Q: The target is cyclic di-GMP phosphodiesterase YhjH from Yokenella regensburgei.

Target sequence: MTRDVFVTLNIDDEIADYILDNQDIAEFLLQHRFLRLEIDEAFSEFHSKSKMIKLRMLSQLSHLWLGGFGGGLTNLTLLERVSFEYIKLDRLFFLSHFDTHSLYHLCSYASRSSQGIIVDGVDNEEQQQASWALGAVAASGELWKPLNYCAGE

Starting minibinder: PFLMTLAPLLNSSNPDESIPIYESLVKKILKARAKKDGDDDDDVEEELEKAPFDEKNIVIFFE

The predicted pose of the binder on its target:
Amino acid sequence: MTRDVFVTLNIDDEIADYILDNQDIAEFLLQHRFLRLEIDEAFSEFHSKSKMIKLRMLSQLSHLWLGGFGGGLTNLTLLERVSFEYIKLDRLFFLSHFDTHSLYHLCSYASRSSQGIIVDGVDNEEQQQASWALGAVAASGELWKPLNYCAGE
Amino acid sequence: PFLMTLAPLLNSSNPDESIPIYESLVKKILKARAKKDGDDDDDVEEELEKAPFDEKNIVIFFE
Repeated sequence: MTRDVFVTLNIDDEIADYILDNQDIAEFLLQHRFLRLEIDEAFSEFHSKSKMIKLRMLSQLSHLWLGGFGGGLTNLTLLERVSFEYIKLDRLFFLSHFDTHSLYHLCSYASRSSQGIIVDGVDNEEQQQASWALGAVAASGELWKPLNYCAGE
Repeated sequence: PFLMTLAPLLNSSNPDESIPIYESLVKKILKARAKKDGDDDDDVEEELEKAPFDEKNIVIFFE
């Protein structure tokens, strides 16, 4: 059985505005339900007291993924205000902290607040073991790249 | 840059069908940006061809 495909589009405030201001783009997202919108902690509504209008409108068009988690001002309150499907750890944050209790507890919280965490940049066996220990549901990186893809190369 | 923000993350065992759809979405966004800036459609196609993204960036979900 082939797995469902997720294709993420990384977006910032400018791209979010193009999506929300253009009906053909919004309808395209609704027509292709495997598309996902990924935002990071730099997104403007995370740093304001706004009612998160843009995030709510975007969530009506697609499921939201949080990228770069831990790479900036990590605000756990935002995970309570916005429903993210998956949460992707910032690569450098993972690499710097993967052996700490603090990262483990953070990932446990993120996993309970979403469908799970994703670790980017798993390039060796130590990082693979660390990603499993954190409870990651998915990964990308040089170690993982050939496992399913090599069938077509 | 703007195109690097759009770089795809694929979760697929067969990406052949999903990549053209992603590229269509990116083209729509680039056309909206070009319309605001006063650029034409030829600029959009040239910019997409220069997009520095790895079409083989695939996420593996664990069983």

All structures and binding outcomes here are computed, not measured.

What does Pro15→Phe/Arg33→Pro do to the binder?

A: The variant ranks far lower, with no reliable binding mode. Binder Pro15 makes no lasting contact, whereas Arg33 rests against target Tyr18. Proline at 33 may disrupt the first helix, though either replacement could be responsible.

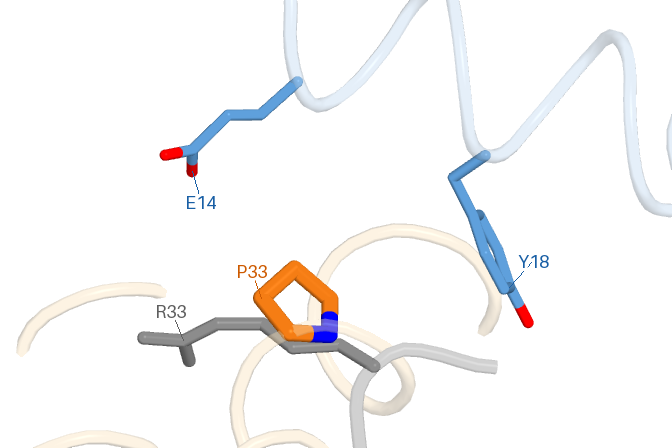
Arg33→Pro near target Glu14 and Tyr18, with the old side chain gray, the new one orange and target residues blue. Here and below, any dashes link polar atoms that lie close in one sampled model; the text follows the consensus of the predictions, so the two can differ.

Q: And Lys28→Leu/Lys56→Val?

A: It is predicted to bind much more weakly, and its placement is uncertain. Binder Lys28 lies against target Ile25 and Phe28, while Lys56, on the second strand, has no stable partner. These contacts leave the loss unexplained.

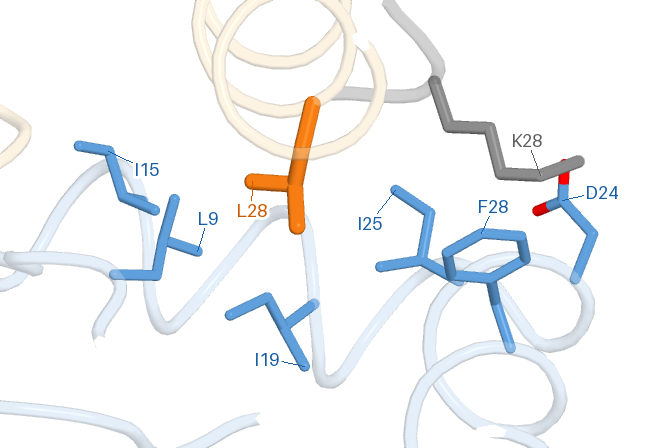
Lys28→Leu, overlaid on the parent pose, near target Ile25 and Phe28.

Q: How does Thr5→His/Phe62→Lys fare?

A: It ranks about level, so the parent sequence stays. His5 loses threonine's contacts with target Ile11, Asp12 and Ile15. Lys62 gives up much of phenylalanine's packing but still meets target Trp132 and keeps the backbone hydrogen bond to Val137, which may matter more than the ring.

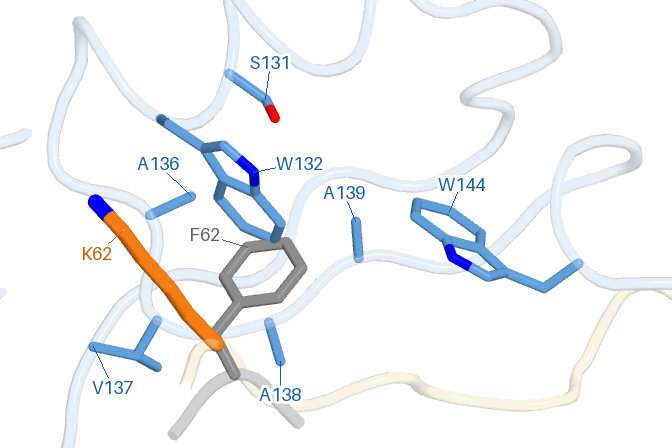
Phe62→Lys near target Trp132, Val137 and Trp144.

Q: What about Ser13→Asp/Lys56→Tyr?

A: Predicted affinity is essentially unchanged, and neither replacement is kept. The binder shifts, bringing its Val59 against target Ile118, but Asp13 only grazes target Thr2, and Tyr56 only brushes Asn148, Tyr149 and Cys150.

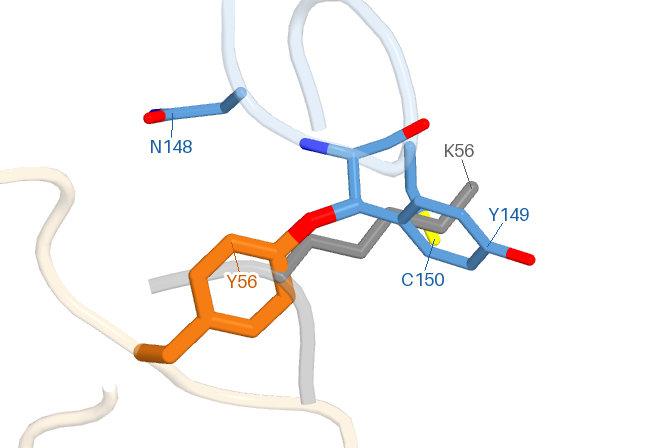
Lys56→Tyr beside target Asn148, Tyr149 and Cys150, with the parent overlaid on the new pose.

Q: What follows from Pro52→Lys/Phe53→Arg?

A: This variant ranks higher and becomes the parent sequence. Neither position, both in the second helix, holds a target contact before or after, so the effect is presumably indirect. The binder repositions: its Phe2 reaches target Leu9, and its Leu3 forms a backbone hydrogen bond with target Asn10.

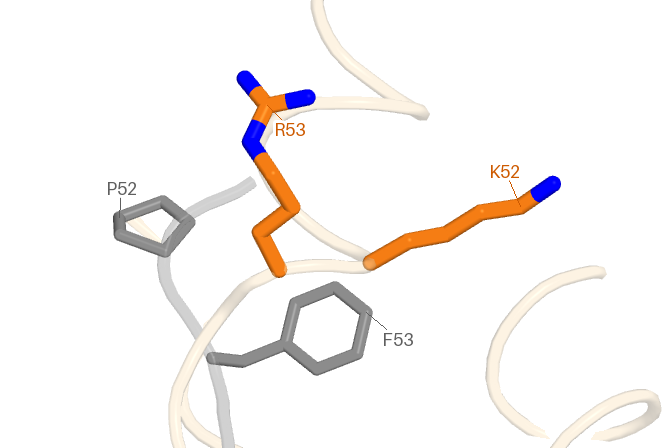
Pro52→Lys/Phe53→Arg, with the parent overlaid on the new pose and no target residue close enough to draw.

Q: What happens with Ala32→Ser/Phe61→Tyr?

A: The pair is expected to reduce affinity sharply. Ser32 only skims target Tyr18, against which alanine sits snugly. Tyr61 keeps target Phe6, Tyr86 and Ala138 but loses Val137. Each adds a hydroxyl to a largely nonpolar contact, which may be costly.

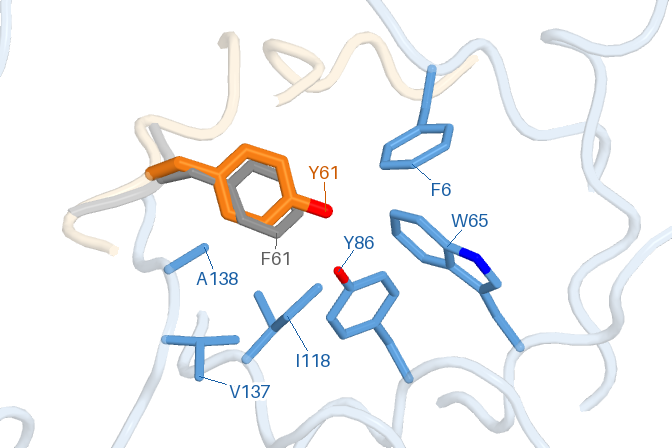
Phe61→Tyr among target Phe6, Trp65, Tyr86 and Val137.

Q: And Pro8→Ala/Tyr22→Pro?

A: It is far inferior by the score and has no dependable pose. Binder Pro8 hardly reaches target Val5, but Tyr22 covers target Val7 and Leu9. Proline removes that aromatic surface and probably distorts the helix.

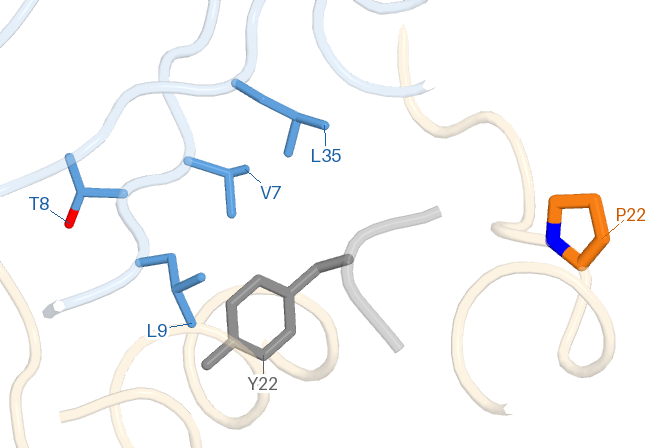
Tyr22→Pro, overlaid on the parent pose, near target Val7 and Leu9.

Q: How does Phe2→Leu/Ile29→Leu compare?

A: It is predicted to bind more weakly. Both leucines keep target Ile15, but Leu2 loses target Leu9 and Leu29 loses Tyr18. Backbone hydrogen bonds to target Phe6, Thr8 and Asn10 also disappear, suggesting that the smaller residue at 2 may anchor the first strand less well.

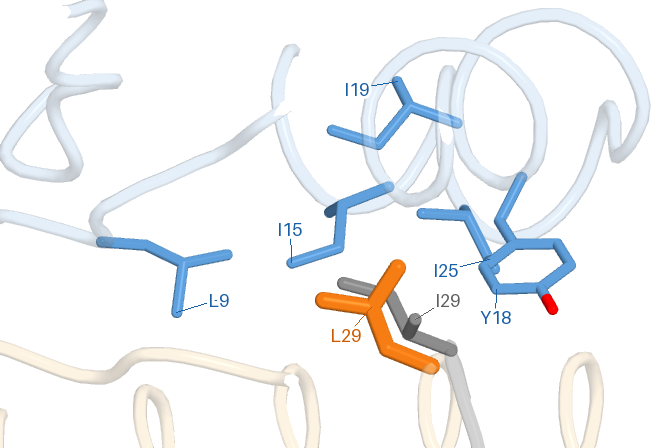
Ile29→Leu near target Ile15, Tyr18 and Ile25.

Q: What does Leu9→Ser/Asn11→Gly do?

A: The ranking hardly moves, and the parent sequence stands. In this binder loop, Ser9 retains only a trace of leucine's contact with target Arg3, and Gly11 drops a faint one with Thr2. Binder Leu6 and Pro15 meet target Val5, perhaps compensating.

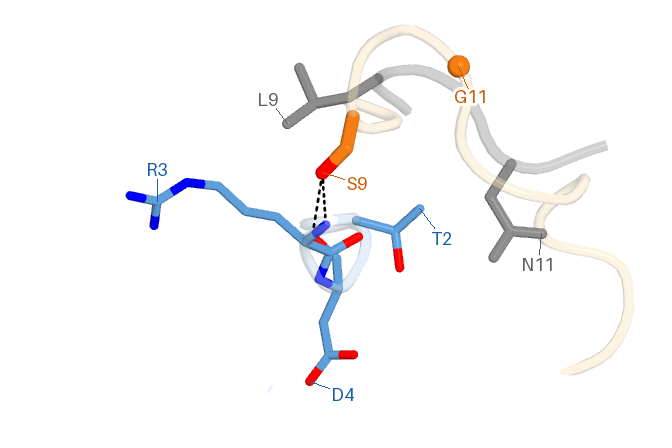
Leu9→Ser/Asn11→Gly beside target Thr2, Arg3 and Asp4.

Q: And Leu9→Arg/Ser18→Lys?

A: These replacements are expected to enhance affinity, and both enter the parent sequence. Where leucine simply leans on target Arg3, Arg9 hydrogen-bonds to that residue's backbone and pairs backbone to backbone with Asp4. Lys18 keeps serine's contact with target Phe34, and its longer chain also reaches Val5. Either could supply the gain.

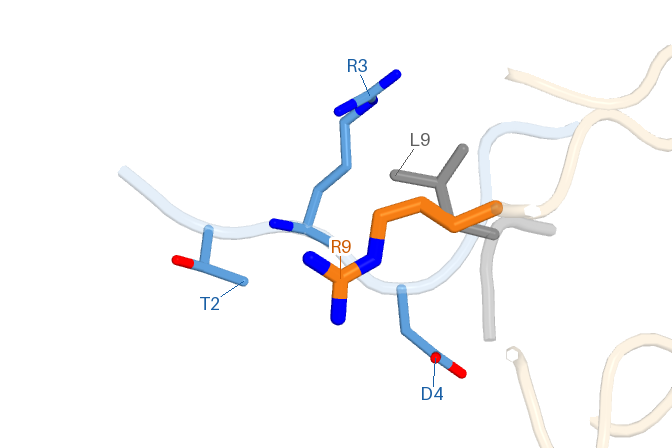
Leu9→Arg beside target Thr2, Arg3 and Asp4.

Q: What about Met4→Ile/Asp16→Lys?

A: The variant ranks far lower. Binder Met4 contacts target Val7 and Asp16 contacts target Tyr149, and neither new residue finds a steady partner. The backbone bond to target Asn10 also goes, so the first strand probably sits less securely.

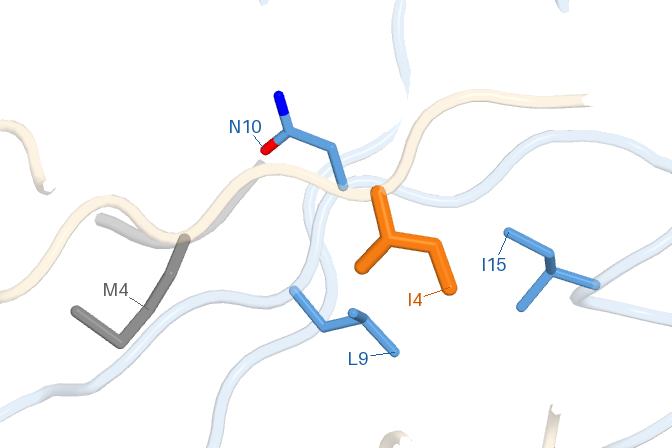
Met4→Ile near target Leu9, Asn10 and Ile15, with the parent overlaid on the new pose.

Q: How does Tyr22→His/Lys28→Glu fare?

A: Much weaker binding is predicted, with no trustworthy pose. Histidine is smaller and more polar than tyrosine, likely a poor cover for target Val7 and Leu9. Glutamate reverses the charge beside target Ile25 and Phe28, and might repel nearby Asp24.

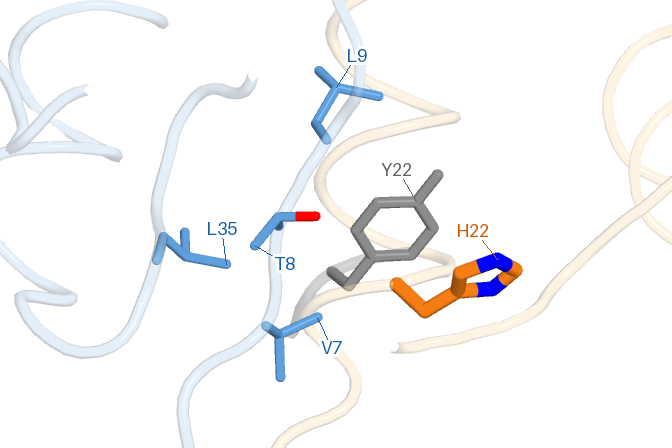
Tyr22→His, overlaid on the parent pose, near target Val7, Leu9 and Leu35.

Q: What comes of Leu3→Asn/Ile58→Leu?

A: It is superior by the score and becomes the parent sequence. Asn3 preserves leucine's backbone bond and packing with target Asn10. Leu58 adds target Leu147 to the existing Tyr149 contact, plausibly a better hydrophobic fit. Binder Lys36 also meets target Tyr18, although Arg9 loses its bond to target Arg3.

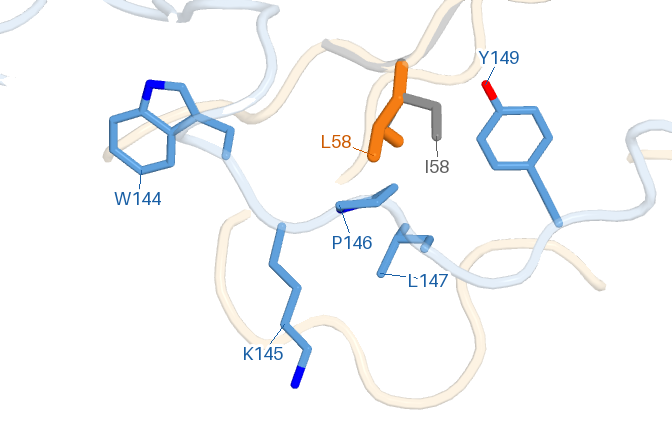
Ile58→Leu near target Leu147 and Tyr149.

Q: And Leu6→Ile/Leu58→Phe?

A: This pair is expected to reduce affinity. Ile6 only glances off target Tyr149, which Leu6 contacts fully, and Phe58 keeps Tyr149 but trades target Leu147 for Pro146. Side-chain shape seems to matter here, beyond hydrophobicity.

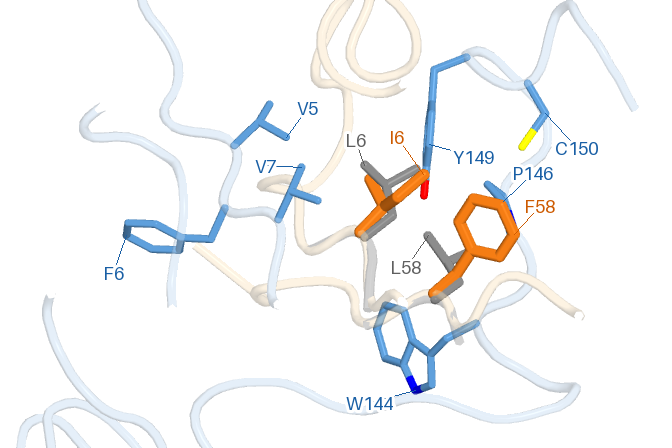
Leu6→Ile/Leu58→Phe around target Phe6, Pro146 and Tyr149.

Q: What happens with Lys28→Leu/Asp37→Tyr?

A: It ties roughly with the parent sequence, which is retained. Leu28 lies against target Ile25 and Phe28 as lysine does, while Tyr37 adds only slight contact with target Glu14 and Tyr18. Leucine is tolerated here, so the earlier loss with Lys28→Leu/Lys56→Val may reflect Val56 or the different parent.

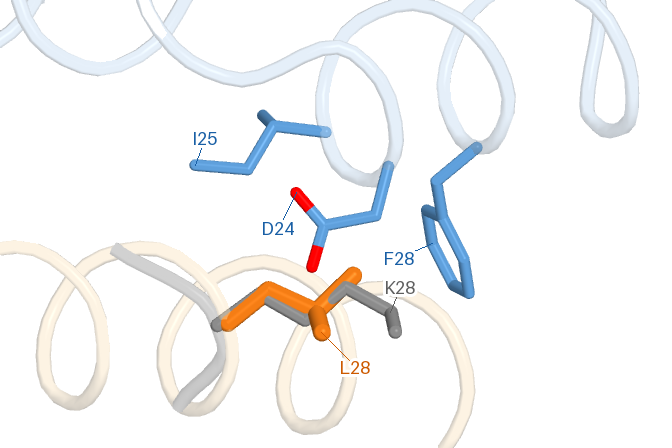
Lys28→Leu beside target Asp24, Ile25 and Phe28.

Q: What does Thr5→Tyr/Phe61→Asn do?

A: It ranks far lower, and the binder shifts. Tyr5 keeps a hydrogen bond to target Lys88 but loses threonine's bonds to Thr8. Asn61 hydrogen-bonds to the backbone of target Ala139, yet leaves the pocket of Phe6, Trp65, Tyr86, Val137 and Ala138. Polar bonds apparently cannot make up for the lost strand pairing and aromatic packing.

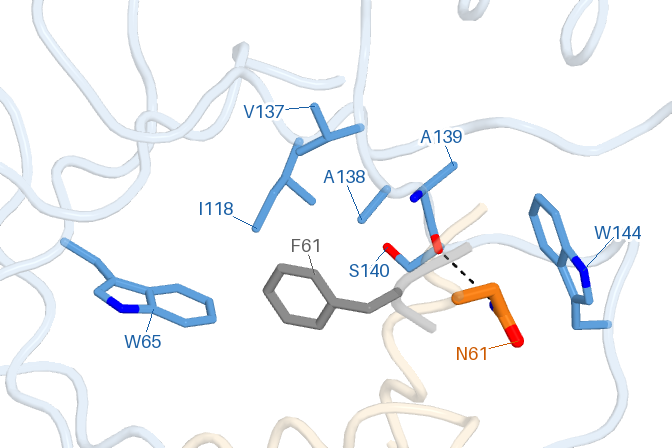
Phe61→Asn near target Trp65, Ala139 and Trp144.

Q: And Phe61→Ser/Phe62→Met?

A: The variant is far inferior by the score, again with a shifted pose. Ser61 leaves the same pocket, and Met62 meets target Tyr86 while losing Trp132, Trp144 and the backbone bond to Val137. Since lysine is tolerated at 62 in an earlier variant, losing Phe61 is the likelier cause.

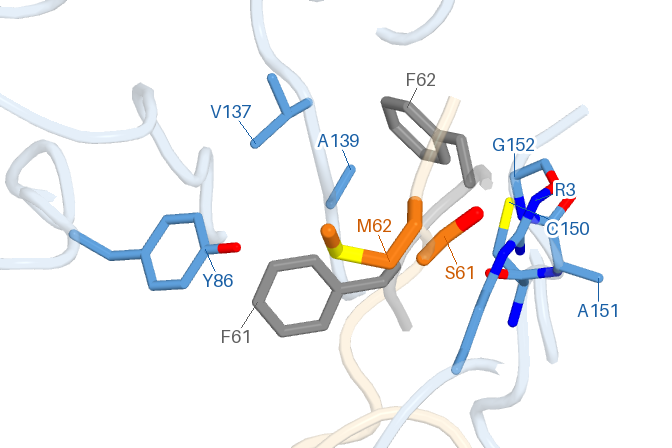
Phe61→Ser/Phe62→Met near target Tyr86, Val137 and Ala139.

Q: How does Ile29→Leu/Lys56→Arg compare?

A: No real change in affinity is predicted, so neither is adopted. Leu29 keeps target Ile25 and exchanges Tyr18 for Ile15, while Arg56 merely brushes target Ala151 and Glu153. This points toward Phe2→Leu as the cause of the earlier Phe2→Leu/Ile29→Leu loss, though the parents differ.

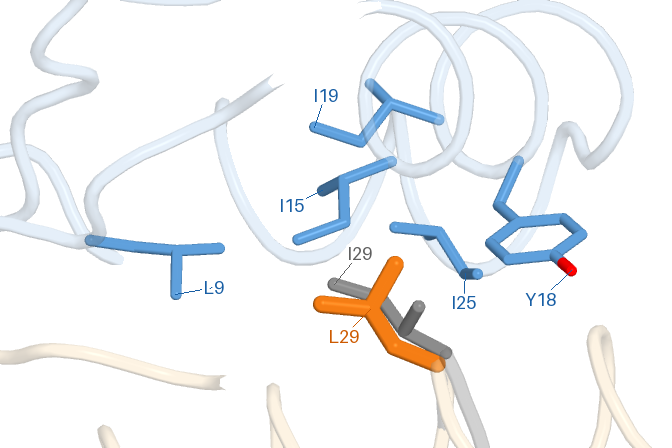
Ile29→Leu among target Ile15, Tyr18 and Ile25.

Q: Which design is best overall?

A: The one carrying Leu3→Asn/Leu9→Arg/Ser18→Lys/Pro52→Lys/Phe53→Arg/Ile58→Leu ranks far higher than the start, with a confidently predicted interface.

Its sequence: PFNMTLAPRLNSSNPDEKIPIYESLVKKILKARAKKDGDDDDDVEEELEKAKRDEKNLVIFFE

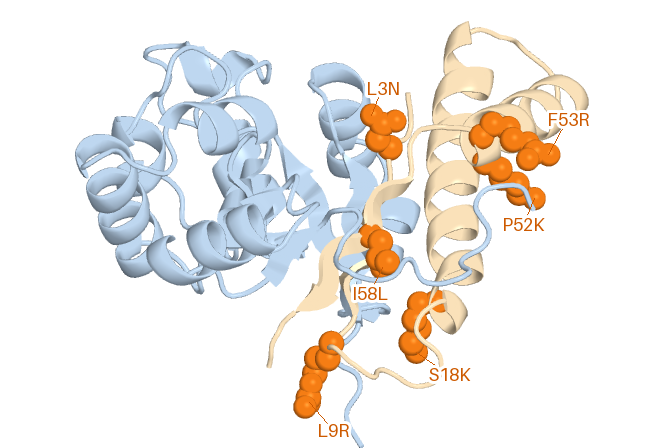
The whole final complex, target pale blue and binder pale orange, with side chains that differ from the start as orange spheres.

Q: What does this target want from a binder?

A: The predictions favor backbone pairing supported by hydrophobic packing, although paired replacements leave individual contributions uncertain. Binder Asn3, Thr5 and Ala7 pair with target Asn10, Thr8 and Phe6, flanked by Phe2 against target Leu9 and Ile15 and by Arg9, which forms a salt bridge with target Asp4 in the final model. Binder residues 60 and 62 pair with target Ala139 and Val137.

Phenylalanine is favored at binder position 61, in the pocket of target Phe6, Trp65 and Tyr86, and leucines at 6 and 58 near target Tyr149. The first helix presents Tyr22 to target Val7 and Leu9, Ile21 and Leu25 to target Phe28, and Ala32 and Arg33 to target Tyr18. Positions 28 and 29 can accept leucine, and 62 lysine.

The predictions argue against proline within that helix, more polar residues at 22 or 61, and replacements that loosen the first strand's pairing.